# Nanobody design against an ATP synthase F1 delta/epsilon subunit domain

The target is the ATP synthase F1 complex delta/epsilon subunit N-terminal domain-containing protein from Actinomycetaceae.

Target sequence: MSKRLSIEVVNRTSTLWEGEADYVSIPALDGRLGVLPGRQPVLAVLNTGNVEVRGADPGGEVNISVSGGFASVDDDFVTVVVDEGTVI

Starting nanobody, numbered sequentially along the chain: EVQLVESGGGLVRAGGSLRLSCAASLRTSSLRINVMGWFRQDPGKEREFVAAIAGSGSATSYPDSVKGRFTISKDNARNAVYLQMNNLKPEDTAVYYCAVLVRNRGTTRSTLYWGQGTQVTVSS

Backbone model:
């Protein structure tokens, strides 16, 4: 049973990063939200900070600076919708 | 592939209520709505997140500025999302935009669609 996250980080007009990964850490308002495959659905408001992606394909370890928006986790699919963001 | 129709904006006195509606028309059956939500924008400023609801209906999220006053809900049969806005304040004056995050079932790619906006004006 191979479990990977499918991740997409998007802004208003484009995809900033997409790929598969083992784990993602999301800077939510209530504190950092860690996501592994199999997590129950969650919607979180983003704080300013970095989305940290581990075991990423492509990239290995990927960081995306974000400054607002939300993150949706459902069915091992993680979508991060940002006001502004930059892949570091 | 997705069309959004917003309604329900208008002029209301402080302390009043409005209910916004947004109906999504999906062009193909392979599309799935991941998230529906609302953003708002004053002229010259960035859009501010207001509310979101998961496509499954299982989770909602609100920033502190509206928590307790605004309630998001959805009608799965109509692919519609609603924003009930209570105890409105002049600071809530903005253009409110419906946003829908859609995924094609055969892909990992999501697309964010925006409505044309509906004006909400709260007078003191």
């Amino acid at each position: 049973m191979s479990k990977r996250l499918s991740i997409e980080v998007v802004n208003r007009t484009s995809t900033l990063w997409e790929g598969e990964a083992d784990y993602v850490s999301i800077p939510a308002l209530d504190g950092r939200l860690g996501v592994l495959p199999g997590r129950q659905p969650v919607l979180a408001v983003l704080n300013t900070g970095n989305v940290e992606v581990r075991g990423a394909d492509p990239g290995g370890e990927v960081n995306i600076s974000v400054s607002g928006g939300f993150a949706s986790v459902d069915d091992d699919f993680v979508t991060v919708v940002v006001d502004e963001g930059t892949v570091i | 592939e997705v069309q959004l129709v917003e309604s329900g904006g208008g002029l209301v006195r402080a302390g009043g209520s409005l209910r916004l509606s947004c109906a999504a028309s999906l062009r193909t059956s392979s599309l799935r709505i991941n998230v529906m939500g609302w953003f708002r924008q004053d002229p010259g400023k960035e859009r501010e997140f207001v509310a979101a609801i998961a496509g499954s209906g299982s989770a909602t999220s609100y920033p502190d500025s509206v928590k307790g006053r605004f309630t998001i809900s959805k009608d799965n049969a109509r692919n519609a999302v609603y924003l009930q806005m209570n105890n409105l304040k002049p600071e809530d004056t903005a253009v409110y935009y419906c946003a829908v995050l859609v995924r094609n079932r055969g892909t990992t790619r999501s697309t964010l669609y925006w409505g044309q906006g509906t004006q909400v004006t709260v007078s003191s």

Every structure and binding effect described here is a computed prediction, and none is measured.

## CDR1 and CDR2 around the target's L43

Against the target, the R32H/V35L/A52V mutant is predicted to perform worse than the starting design. In the starting binder, V35 of CDR1 rests on the target's L43 and F70, A52 of CDR2 also meets L43, and R32 grazes the target's D74. The mutant cannot be placed reliably, so its contacts are unknown. Two larger side chains may crowd an already snug fit, but the loss cannot be assigned to any one substitution. The starting sequence remains the working design.

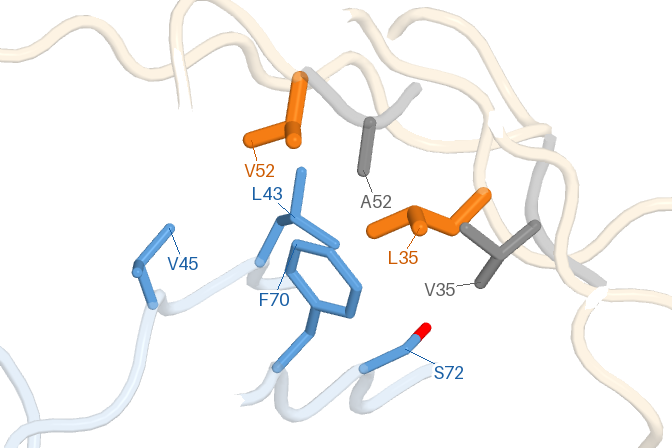
V35L and A52V near the target's L43, V45, F70 and S72, with old side chains in gray, new ones in orange and target residues in blue. Here and below, any dashes link polar atoms that lie close in one sampled model; some don't hold up in repeat predictions, and the text doesn't count them.

Should A54M be adopted, the target is expected to be held more tightly. The CDR2 alanine only brushes the target's L43, whereas methionine lies against P41, L43 and D74. A long, flexible, nonpolar side chain probably covers surface that a methyl group cannot reach. A54M enters the working design.

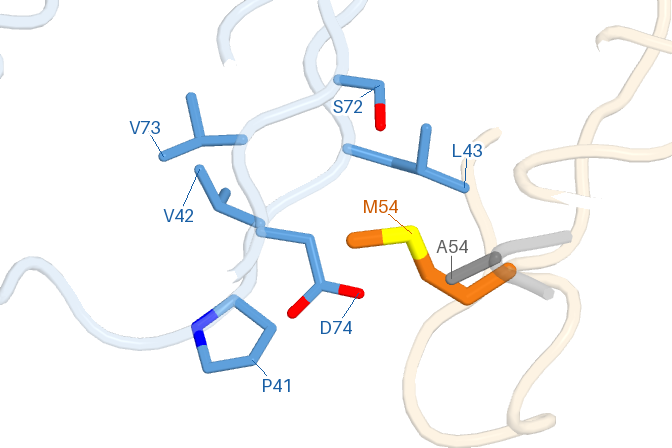
A54M beside the target's P41, V42, L43, S72, V73 and D74.

## CDR3 near the target's E8 and F77

Note on S110A: predicted binding stays put. The binder's S110 forms hydrogen bonds to the target's E8 through both its backbone and its side chain. Alanine keeps only the backbone bond, while the binder's R32 gains a salt bridge to the target's D74. The hydroxyl seems dispensable, though the new bridge could mask a cost. The substitution is not adopted here.

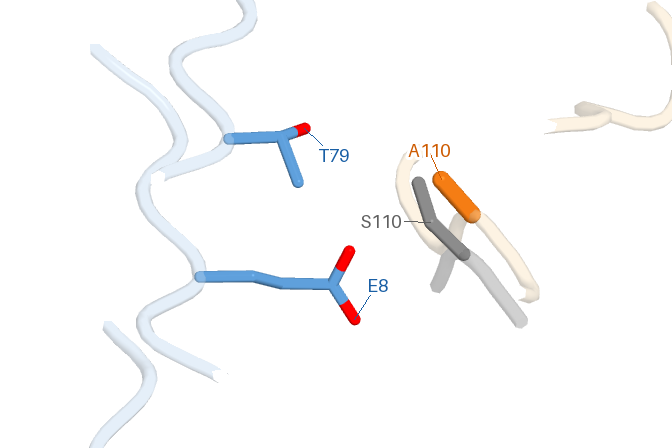
S110A with the target's E8 and T79.

As long as T107S is included, the binder is predicted to track the working design closely. T107 in CDR3 has no lasting contact with the target, and serine merely skims the target's F77. Removing a methyl group here appears to matter little, and threonine stays.

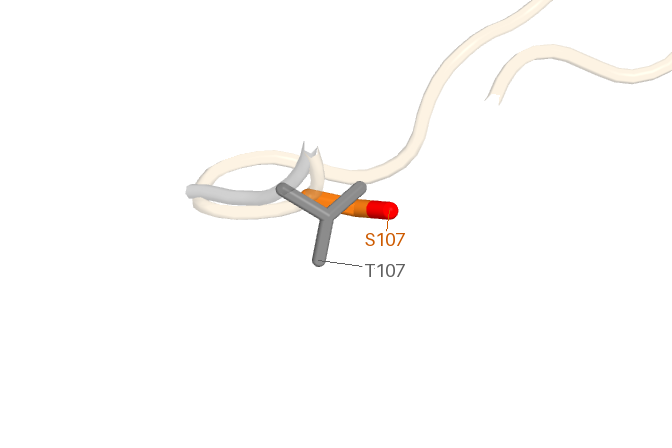
T107S, with no target residue near enough to draw.

If T107H is introduced instead, modelled binding stays about the same. The larger histidine also makes only glancing contact with the target's F77. With smaller and larger side chains both tolerated, position 107 probably lies outside the main binding surface. The working design is unchanged.

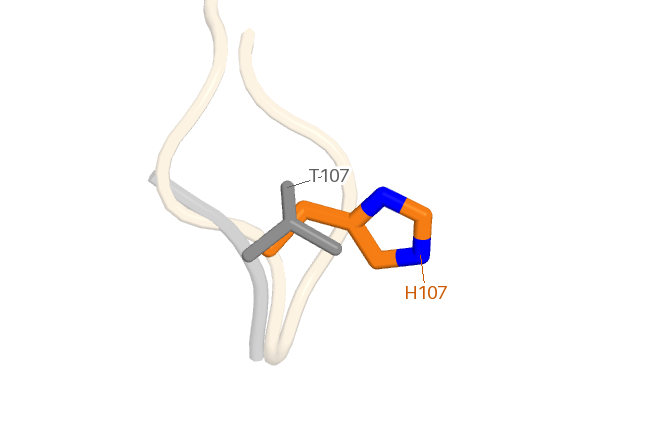
T107H, with no target residue within drawing range.

## CDR2 and CDR3 across the target's strands

The A59I/R109K mutant is predicted to outperform the working design. In CDR2, A59 has only a slight contact with the target's L43, while isoleucine settles against both P41 and L43, the patch that the binder's M54 also uses. In CDR3, R109 bridges to the target's E18 in the starting model but only grazes E8 in the working design, and lysine restores the E18 salt bridge. Either added nonpolar contact or better charge pairing could explain the gain. Both substitutions are carried forward.

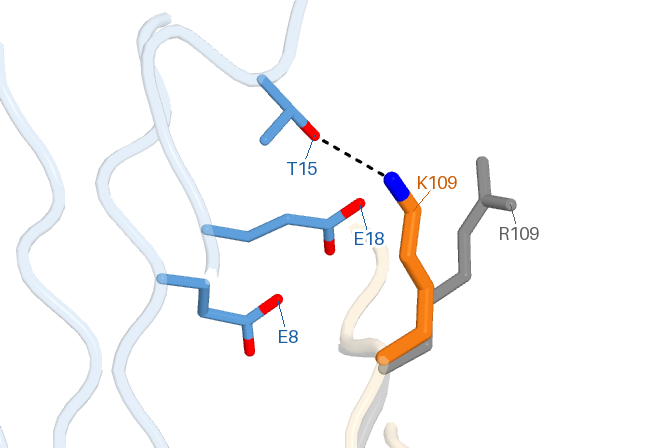
R109K among the target's E8, T15 and E18.

With L101F/T108E in CDR3, the target is expected to be held more weakly. The binder's L101 sits against the target's T79, and phenylalanine keeps that contact while adding V10. T108 lightly touches the target's S6, E8 and F77, whereas glutamate brushes only E8. An acid next to another acid may be unfavorable, or the ring may fit poorly despite its extra contact. Neither substitution is kept.

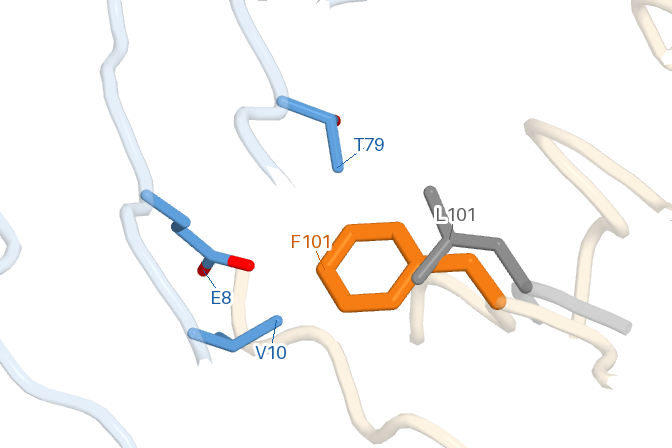
L101F next to the target's E8, V10 and T79.

Note on T60A/R103Y: computed binding goes down. Position 60 in CDR2 skims the target's L43 as either threonine or alanine, and position 103 in CDR3 leans on the target's F77 as either arginine or tyrosine. These contacts do not explain the decline, and the pair is dropped.

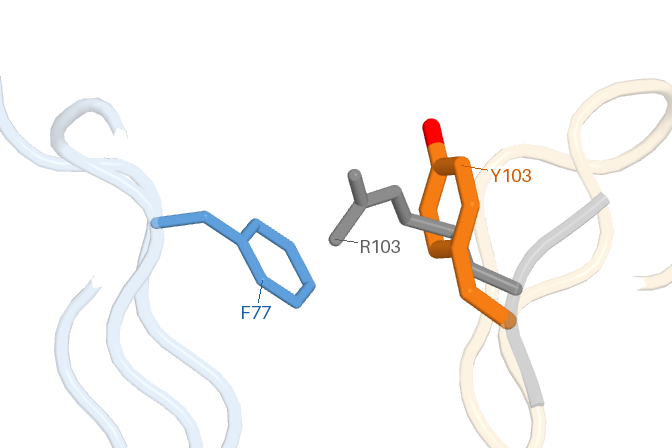
R103Y beside the target's F77.

A binder carrying M54N/R103K is predicted to underperform the working design. Its M54 contacts with the target's P41, L43 and D74 shrink to a faint touch on L43 with the shorter, polar asparagine. Lysine at 103 still meets the target's F77, and the binder's L112 gains contact with the target's V81. Losing methionine is the likeliest cause, given the benefit of A54M alone. However, both mutants that replace R103 fare worse, so arginine may matter too. M54 and R103 stay.

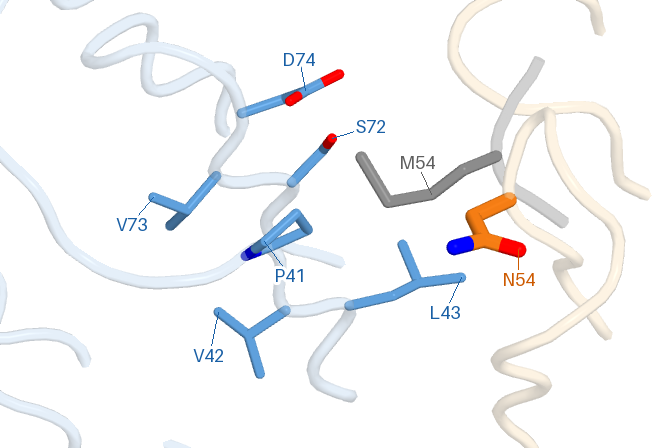
M54N facing the target's P41, V42, L43, S72, V73 and D74.

If S56D/L112S is introduced, binding is predicted to weaken. S56 in CDR2 forms a hydrogen bond to the target's D74, and aspartate loses it, plausibly because the two carboxylates repel. In CDR3, L112 grazes the target's N11 and V81, while serine grazes N11 and R12, giving up the nonpolar neighbor. Either loss could contribute, and the mutant is set aside.

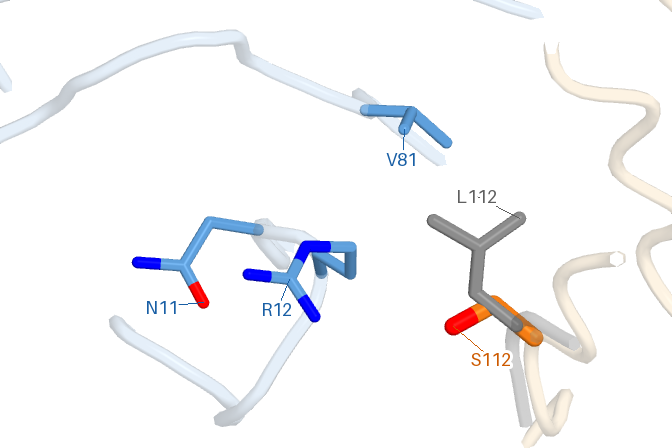
L112S near the target's N11, R12 and V81.

## Around the target's E8 and E18

Against the target, the N34T/G106E/S110A mutant performs better in the predictions than the working design. N34 in CDR1 brushes the target's T79, a touch that threonine loses, and position 106 in CDR3 stays clear of the target before and after. A110 again keeps only the backbone hydrogen bond to the target's E8, while the binder's K109 gains a salt bridge to that residue. The gain may be indirect, through a loop shape that positions the lysine better. S110A alone was neutral on an earlier background, and no substitution can be credited individually. All three join the working design.

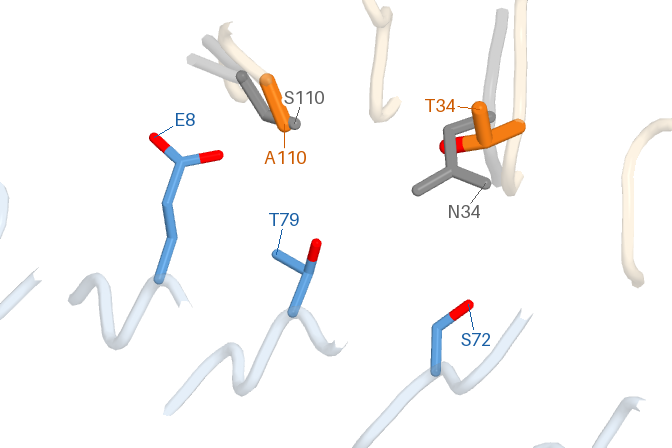
S110A and N34T with the target's E8, S72 and T79.

Should S61K/K109S be adopted, the predicted hold on the target becomes far weaker. S61 in CDR2 nestles against the target's L43 and forms a hydrogen bond to its backbone; lysine keeps the contact but loses the bond. The binder's K109 bridges to the target's E8 and E18 and donates a hydrogen bond to T15, whereas serine, short and uncharged, only grazes E8. Removing polar anchors at two separate sites probably accounts for the large drop, though their shares are unknown. Both original residues stay.

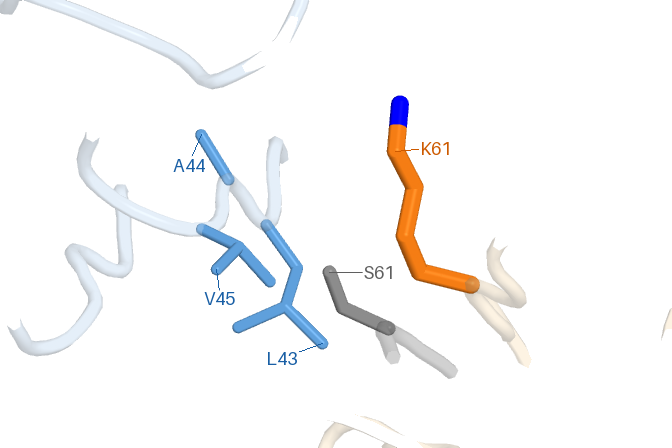
S61K alongside the target's L43, A44 and V45.

## CDR3 at the target's T79 and V81

Note on G57S/L112V: predicted binding goes up. Position 57 in CDR2 makes no persistent target contact as glycine or serine. In CDR3, L112 loosely touches the target's V10, N11 and V81, while valine seats itself on V81. In the binder's framework, F39 gains contact with the target's G69, and R47 gains a backbone hydrogen bond to the target's D83. The binder's M54 loses its contact with the target's D74. A compact nonpolar residue at 112 may let the framework settle closer, although an effect of serine on CDR2 shape cannot be excluded. Both substitutions are carried forward.

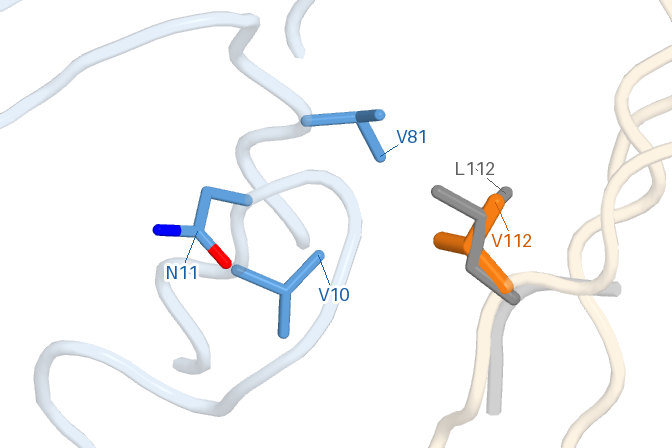
L112V with the target's V10, N11 and V81.

With L101N/A110Y included, the binder is expected to fall far behind the working design. Asparagine at 101 still meets the target's T79 but puts a polar amide in place of leucine. Tyrosine at 110 presses against the target's E8 and F77, and the backbone hydrogen bond to E8, shared by serine and alanine, disappears. Although the binder's M54 regains the target's D74, its V35 loses L43, its T108 loses F77 and its R47 loses the bond to D83. Such scattered losses suggest a shift of the whole binder, perhaps forced by the bulky ring, though asparagine may contribute. Neither substitution is retained.

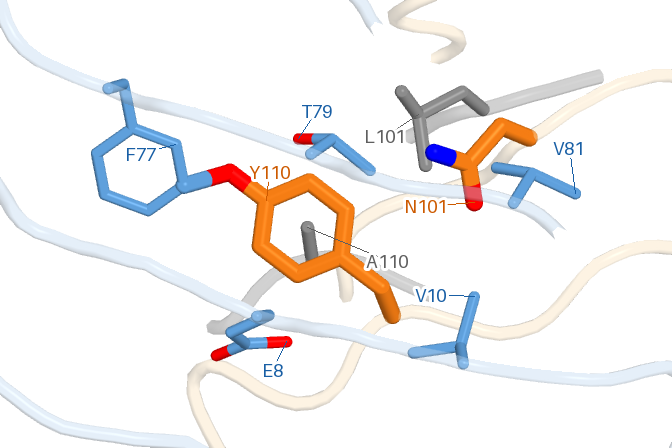
A110Y and L101N among the target's E8, V10, F77, T79 and V81.

## The target's F77 and other CDR positions

If S58D/T108H is introduced, predicted binding stays about the same. Position 58 in CDR2 remains off the target as serine or aspartate. In CDR3, histidine at 108 rests on the target's F77 just as threonine does, so the ring apparently adds little. The working design stands.

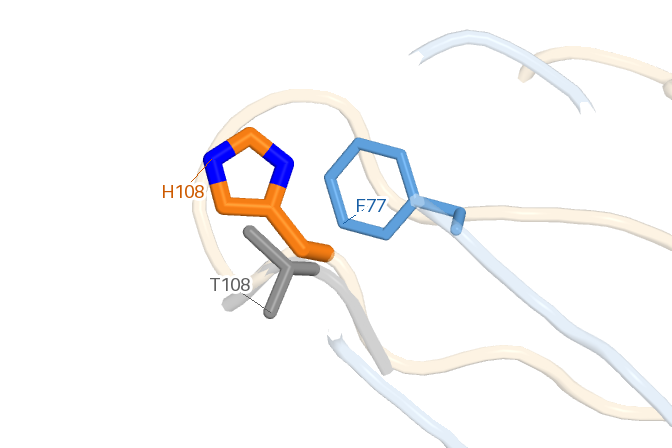
T108H beside the target's F77.

The S29F/T108H mutant is predicted to perform on par with the working design. Histidine again preserves the contact with the target's F77, and position 29 in CDR1 does not engage the target as serine or phenylalanine. Nonpolar bulk probably offers little without a surface to cover, and the pair is not adopted.

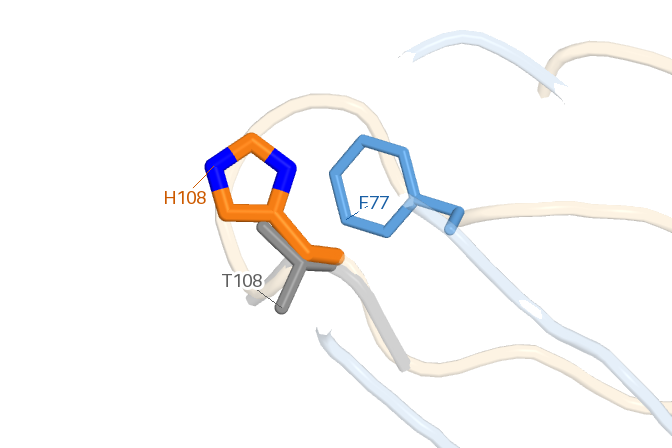
T108H from the S29F/T108H mutant, with the target's F77.

Should S58D be adopted alone, the target is expected to be held equally tightly. Neither side chain at this binder position makes a stable target contact. This contrasts with S56D, where the same exchange removes a hydrogen bond to the target's D74. S58 stays.

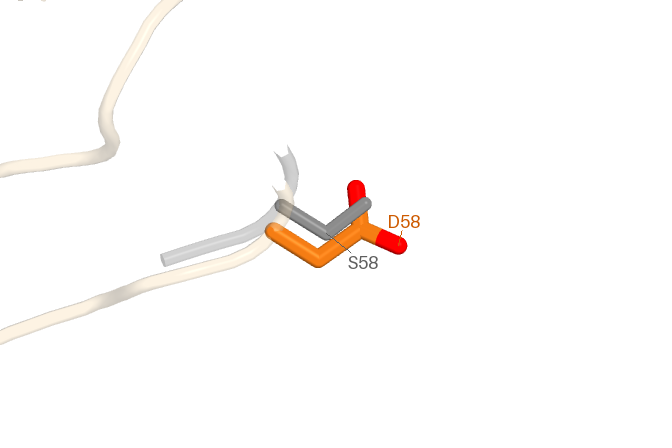
S58D, with no target residue close enough to show.

## The assembled interface

The best design overall carries N34T/A54M/G57S/A59I/G106E/R109K/S110A/L112V. It is predicted to bind far better than the starting nanobody, and its interface is modelled with confidence.

Final sequence: EVQLVESGGGLVRAGGSLRLSCAASLRTSSLRITVMGWFRQDPGKEREFVAAIMGSSSITSYPDSVKGRFTISKDNARNAVYLQMNNLKPEDTAVYYCAVLVRNRETTKATVYWGQGTQVTVSS

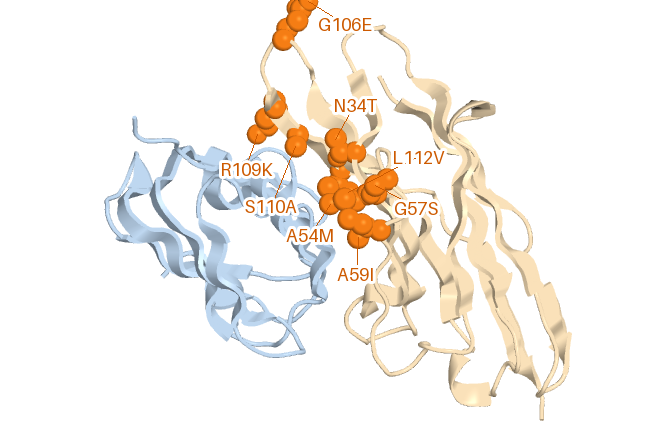
The final complex, with the target in pale blue, the binder in pale orange and side chains that differ from the start as orange spheres.

## What this target wants from a binder

The predictions favor nonpolar coverage of the target's P41, V42, L43, V45 and F70. The binder's V35, F39, F49, A52, M54 and I59 provide it, and methionine at 54 is the only gain traced to a single substitution. Serines at binder positions 56 and 61 add hydrogen bonds to the target's D74 and the L43 backbone.

In CDR3, the predictions favor lysine at 109 between the target's E8, T15 and E18, and a small residue at 110 that preserves the backbone bond to E8. Leucine at 101 covers the target's T79, valine at 112 covers V81, and R103 and T108 meet F77. The binder's framework residues R47 and W114 engage the target's R12, with R47 also bonding to D83. The binder's E46 and R47 lie near like charges, the target's D83/E84 and R12 respectively, and neither position has been varied.

The warnings come from combined substitutions and are less certain individually. The predictions disfavor acids facing the target's D74 or E8, short polar residues at binder positions 54, 101, 109 and 112, replacement of S61 or R103, and extra bulk at 35, 52, 101 or 110. Binder positions 29, 58 and 107 tolerate the substitutions tried, as does 108 with histidine, but none of these brings a predicted gain.